Mutating a nanobody against a CheY-like receiver domain

The target is a response regulator receiver domain protein (CheY-like) from Anaeromyxobacter.

Target sequence: MDAPAPHRILVVDDNEILRTLLAQALESGGYVALAADSAESALDVARFDPPDLCVVDEVMPGMRGSDLIRVFRASPDPRLRTMPIIGLSGVAGADRALLEAGADVAIRKPFAEGPLLELVGRWLARVPGPTLVHG

Starting nanobody, numbered sequentially along the chain: QWQLVESGGGLVQAGGSLRLSCTASGFTVSSFIMAWYRQTAGNEREWVAFINSDGSTIYAKSVKGRFTISRDNAKNTVYLQMNSLKPEDTAVYYCATIAKAPGTSPWNLYWGQGTPVTVSS

Predicted starting complex, target first:
């Protein structure tokens, strides 16, 4: 019986400091953090290294987090289409935009590491029963 | 009814340029995320470029710096300018939009019929 591989979590935020803190928090929780500084970089990473969950900030240059979420939810790849997505909100109305685009949950900045890790664990556990690769 | 019609594909030598067009009917291109995807033989369709409703653009790493997505709202048309073409760019190119079907939850891609591009060495 091999130990299961750690879940891979994609963190998308153009803010270098927050992106680094998020990655460090996730790694302290036993996850593999994949980092992207833009929607463009996130799509590139996700194509070659599909994550199990994505944490995405709404406000980014170019494509906003909610736009990236729509692209994921429309993706031909069912792993990206159905993966849990946690949206990060720092401004009024951003949580609504993230949820309408298809985020499973939105959390306000600033946030504490403990509640973030708890939320990540909860949403990873909500994958239906024995994981159906395309379900 | 929504339609997307691609044109401008063809045969071009490596290093050459080609401009693809995608004319939409039944909806306004500036109101949706518009995209180009491509499909090589035996593979899944892969994204190439997106243009957001606010005009911002993103590109796949393999095409960034060589391809430009743009739109002309007056003509309700999206373009893909492809420069410095390589044999690896040989594919059927599809215009697409991301929309919800009425009364459904998931976002979906809605595709054109595709326009083939062949890049010879």

The structures here are computed, not measured, so read every effect on binding as a prediction.

The first mutant changes the nanobody's Pro106 to Glu, in CDR3, and is predicted to bind more weakly than the start. Pro106 has no steady contact with the target, and the mutant cannot be placed reliably, so contacts do not explain the loss. Proline restricts the backbone and may help hold the loop in shape. The starting design remains the running best.

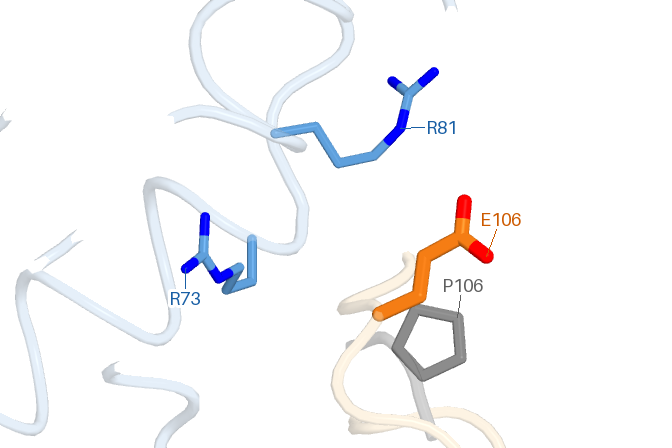
Pro106 to Glu, laid onto the earlier design's pose, with the old side chain gray, the new one orange and target residues Arg73 and Arg81 blue. The close-ups each come from a single predicted structure, whose polar contacts are dashed; the discussion ignores those that don't recur across predictions.

Changing Leu109 to Tyr, also in CDR3, greatly reduces predicted binding. Leucine rests against the target's Ala74 and Pro76, both small and nonpolar. The mutant's position on the target is uncertain, but a rigid aromatic ring may be too bulky for this spot.

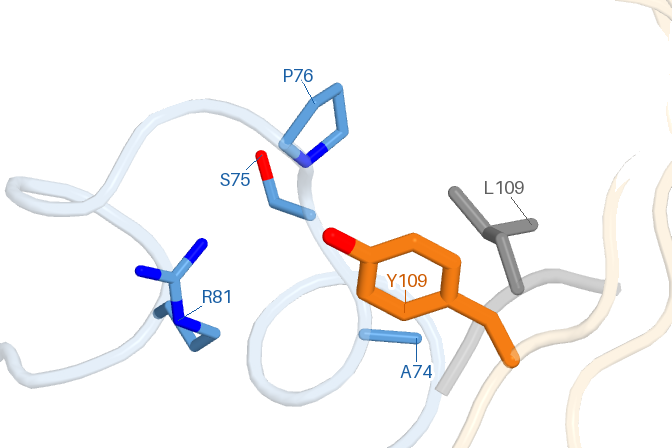
Leu109 to Tyr, with target residues Ala74, Ser75, Pro76 and Arg81.

In CDR1, Ile33 to Leu is expected to hurt badly. Ile33 lies against the target's Asp67, while the leucine version has no dependable pose. The two side chains are equal in size and similarly hydrophobic, which suggests that shape matters: isoleucine branches next to the backbone, and leucine one carbon farther out.

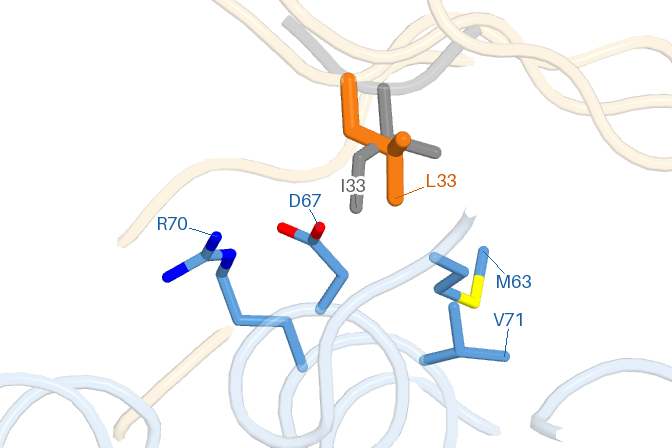
Ile33 to Leu, with target residues Met63, Asp67, Arg70 and Val71.

The mutant carrying Leu109 to Gln is predicted to bind far more weakly. Glutamine puts a polar amide where leucine meets the target's Ala74 and Pro76. Its own contacts cannot be assigned, but neither of those side chains can form a hydrogen bond, so burying an amide against them would probably be costly.

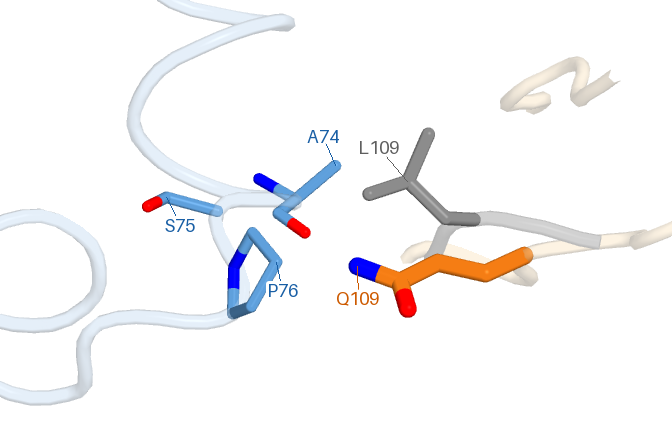
Leu109 to Gln, laid onto the earlier design's pose, with target residues Ala74, Ser75 and Pro76.

With Leu109 to Ile, predicted binding is essentially unchanged. Isoleucine only grazes the target's Ala74 and gives up Pro76. Elsewhere, the nanobody's Tyr37 loses its packing against target Pro76, as does its Lys64 against target Glu40. These losses carry no apparent cost, perhaps because a nonpolar side chain of similar size still suits the site. The running best keeps leucine.

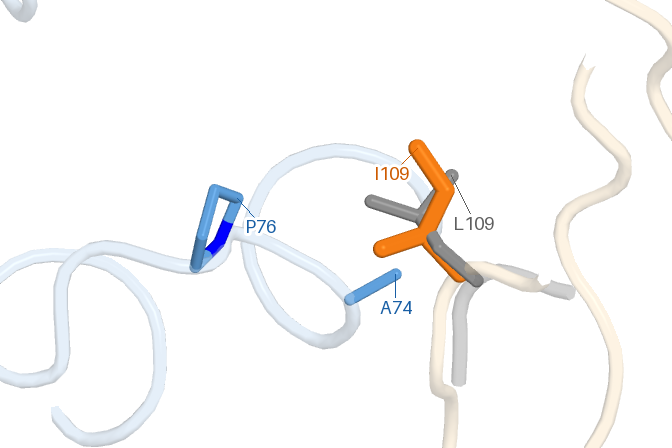
Leu109 to Ile, with target residues Ala74 and Pro76.

Mutating Trp107 to Leu, in CDR3, is predicted to be very harmful. Tryptophan lies against the target's Arg70, Arg73 and Ala101 and forms a hydrogen bond to the Ala101 backbone. No reliable placement emerges for the mutant. Leucine lacks both the broad ring that suits arginine side chains and the ring's hydrogen-bond donor, so being hydrophobic is probably not enough here.

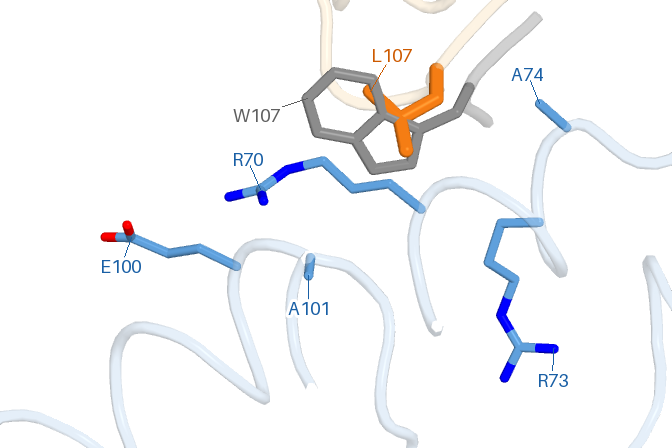
Trp107 to Leu, with target residues Arg70, Arg73, Ala74, Glu100 and Ala101.

Predicted binding is sharply reduced by Leu109 to Arg. Leucine's contacts with the target's Ala74 and Pro76 give way to a model too uncertain to read. A long, positively charged side chain is plausibly a poor match for a nonpolar patch on a surface that already carries several arginines.

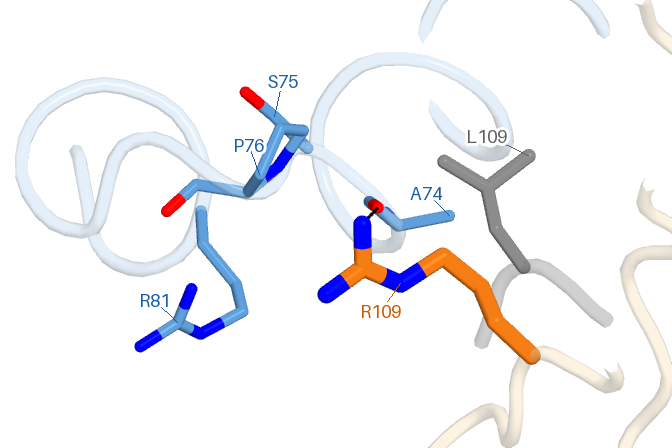
Leu109 to Arg, with target residues Ala74, Ser75, Pro76 and Arg81.

Earlier in CDR3, Ile98 to Leu gives a mutant predicted to bind much more weakly. Ile98 fits against Arg70, Val71 and Ala74 along a target helix, and where leucine would sit is unresolved. As at position 33, moving the branch point may spoil a close fit even though the volume stays the same.

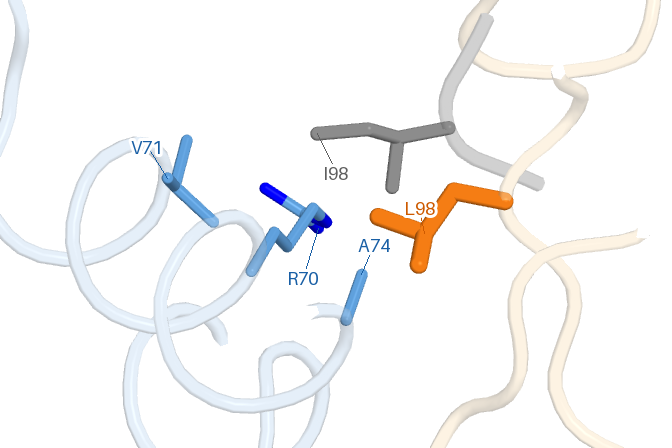
Ile98 to Leu, with target residues Arg70, Val71 and Ala74.

The CDR2 mutation Ile58 to Val is expected to hurt a great deal. Isoleucine touches both Glu40, in a target helix, and Met63, in a target loop. Valine keeps the branching but has one carbon fewer and may be too short to span them, though the mutant offers no trustworthy pose to confirm this.

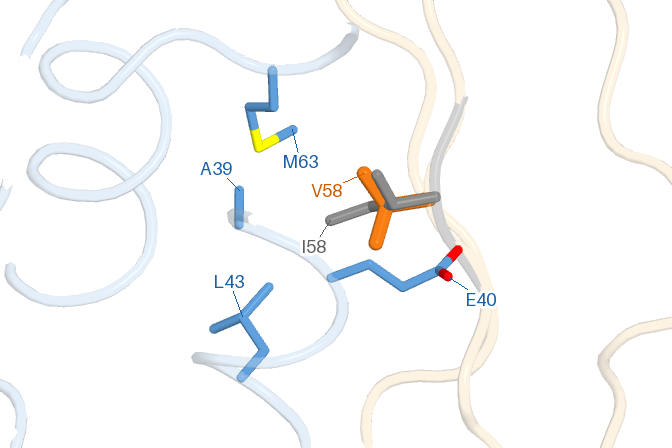
Ile58 to Val, laid onto the earlier design's pose, with target residues Ala39, Glu40, Leu43 and Met63.

Also in CDR2, Asn52 to His is predicted to be strongly harmful. Asparagine makes a hydrogen bond to the target's Asp67, whereas histidine's contacts are undetermined. Histidine can donate a hydrogen bond too, but its larger ring may not fit at the required distance and angle. The running best is still the starting design.

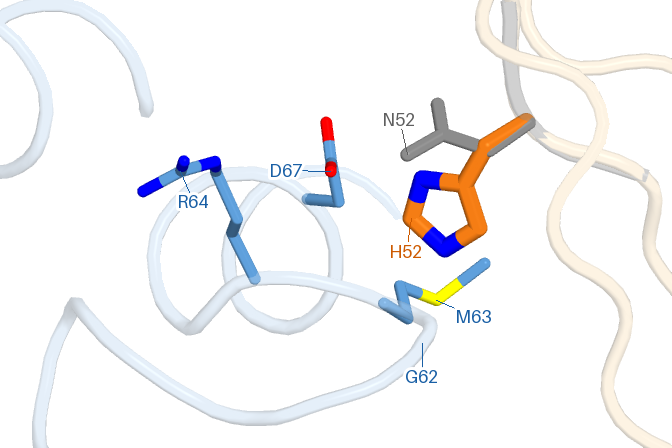
Asn52 to His, laid onto the earlier design's pose, with target residues Gly62, Met63, Arg64 and Asp67.

The mutant carrying Leu109 to Met is predicted to bind far more tightly. Methionine keeps leucine's contact with the target's Ala74 but not the one with Pro76, so contacts alone do not explain the gain. One reading is that a flexible, unbranched, nonpolar chain settles here more easily than leucine or isoleucine, without the bulk of tyrosine or the polarity of glutamine and arginine. This mutant becomes the running best, and Met109 is carried forward.

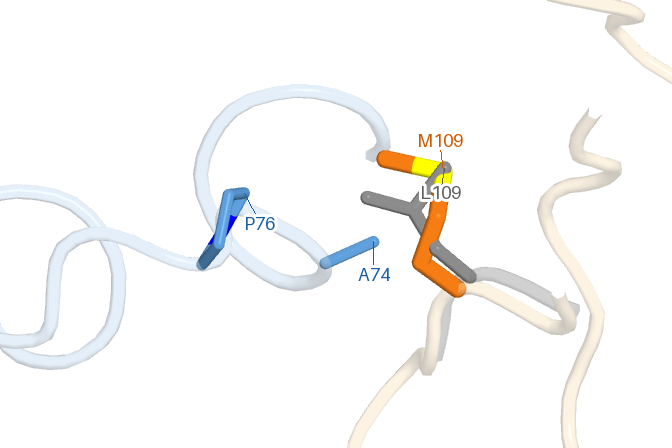
Leu109 to Met, with target residues Ala74 and Pro76.

Changing that Met109 to Thr greatly reduces predicted binding relative to the new running best. Methionine sits against the target's Ala74, while the threonine mutant cannot be positioned with confidence. Threonine is short, branched and partly polar, so the loss fits a preference for a longer nonpolar side chain. Methionine stays.

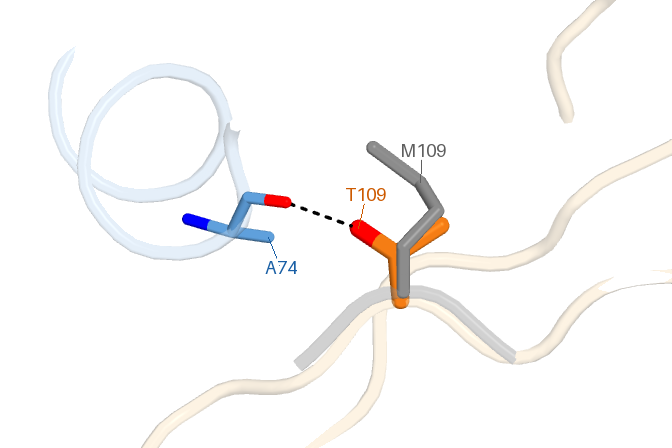
Met109 to Thr, with target residue Ala74.

Back at position 107, Trp107 to Asn is expected to hurt. Asparagine only brushes the target's Arg73, losing tryptophan's contacts with Arg70 and Ala101 and its hydrogen bond to the Ala101 backbone. An amide can donate such a bond, but this one probably cannot reach. Together with the leucine mutant, this suggests that the site favors a large ring, and Trp107 is retained.

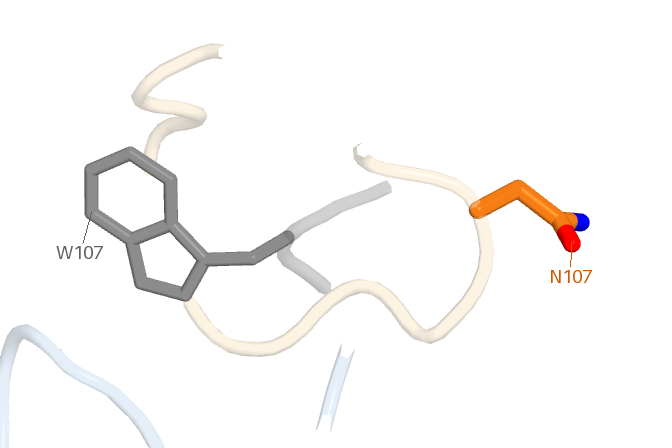
Trp107 to Asn, with the old binder laid onto the new pose and no target residue close enough to be drawn.

With Ser56 to Gly, in CDR2, predicted binding is improved. Serine lies against the target's Gly62, which glycine hardly reaches, but neighboring residues gain contacts. The nanobody's Asn52 now presses against target Asp67, its Asp54 forms a salt bridge with target Arg64, and its Ile58 meets target Ala39. Removing the side chain and freeing the backbone may let CDR2 settle closer to the target. Gly56 joins Met109 in the running best.

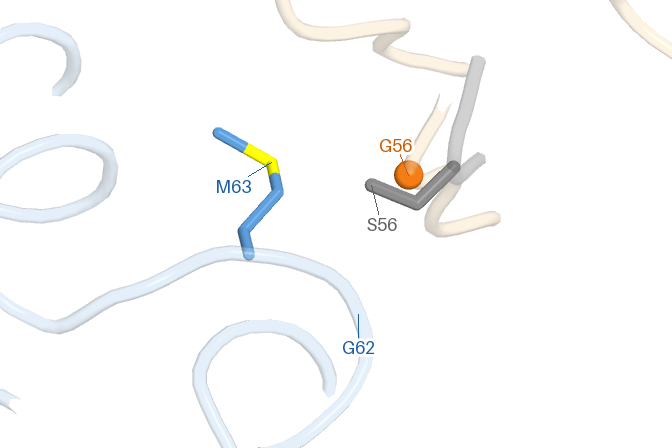
Ser56 to Gly, with target residues Gly62 and Met63.

In CDR3, Asn108 to Val is predicted to be harmless, with no clear benefit. Both residues make only glancing contact with the target's Ala74, which probably explains why trading a polar side chain for a nonpolar one matters so little. The running best keeps Asn108.

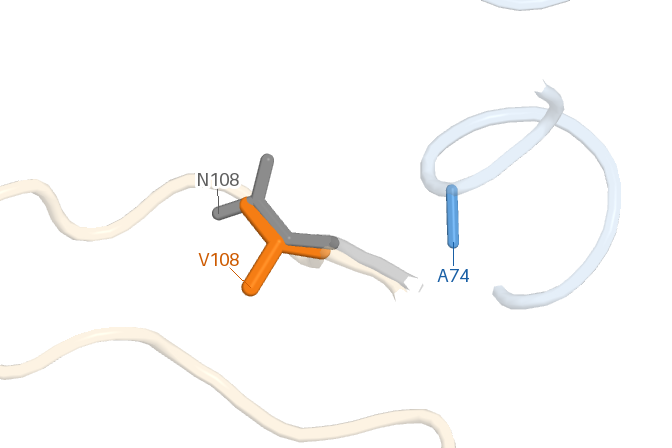
Asn108 to Val, with target residue Ala74.

The best design overall combines Leu109 to Met with Ser56 to Gly. It is predicted to bind far more tightly than the start, and its interface is modeled with confidence.

Final sequence: QWQLVESGGGLVQAGGSLRLSCTASGFTVSSFIMAWYRQTAGNEREWVAFINSDGGTIYAKSVKGRFTISRDNAKNTVYLQMNSLKPEDTAVYYCATIAKAPGTSPWNMYWGQGTPVTVSS

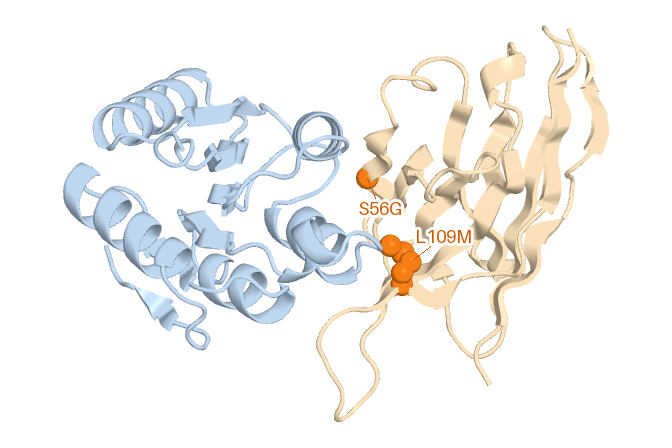
The whole final complex, with the target pale blue, the nanobody pale orange and the side chains that differ from the start as orange spheres.

Against this target, the predictions favor closely fitted nonpolar side chains along the helix bearing Asp67, Arg70, Val71 and Ala74. The nanobody's Ile33 and Ile98 meet this helix, and both are preferred to leucine. Position 107 favors tryptophan, which covers target Arg70, Arg73 and Ala101 and, in the final model, forms hydrogen bonds to the backbone of Glu100 and Ala101. Position 109, beside target Ala74, favors a medium-sized nonpolar chain, with methionine well ahead of leucine and isoleucine.

In CDR2, the predictions favor a compact hydrogen-bonding asparagine at 52 for target Asp67, glycine at 56, and the full length of isoleucine at 58 against target Ala39, Glu40 and Met63. Other nanobody residues contribute in the final model but are untested by mutation. The aromatic Tyr37, Trp47 and Phe50 together cover target Leu43, Met63, Val71 and Pro76. The nanobody's Asp54 pairs with target Arg64, while its Lys64 and the backbone of its Tyr59 engage target Glu40.

The predictions argue against aromatic, polar or charged residues at 109, smaller side chains at 107 or 58, histidine at 52, and glutamate in place of Pro106. They also advise care with swaps that look conservative, since moving or removing a single methyl group on an interface isoleucine is enough to reduce predicted binding sharply.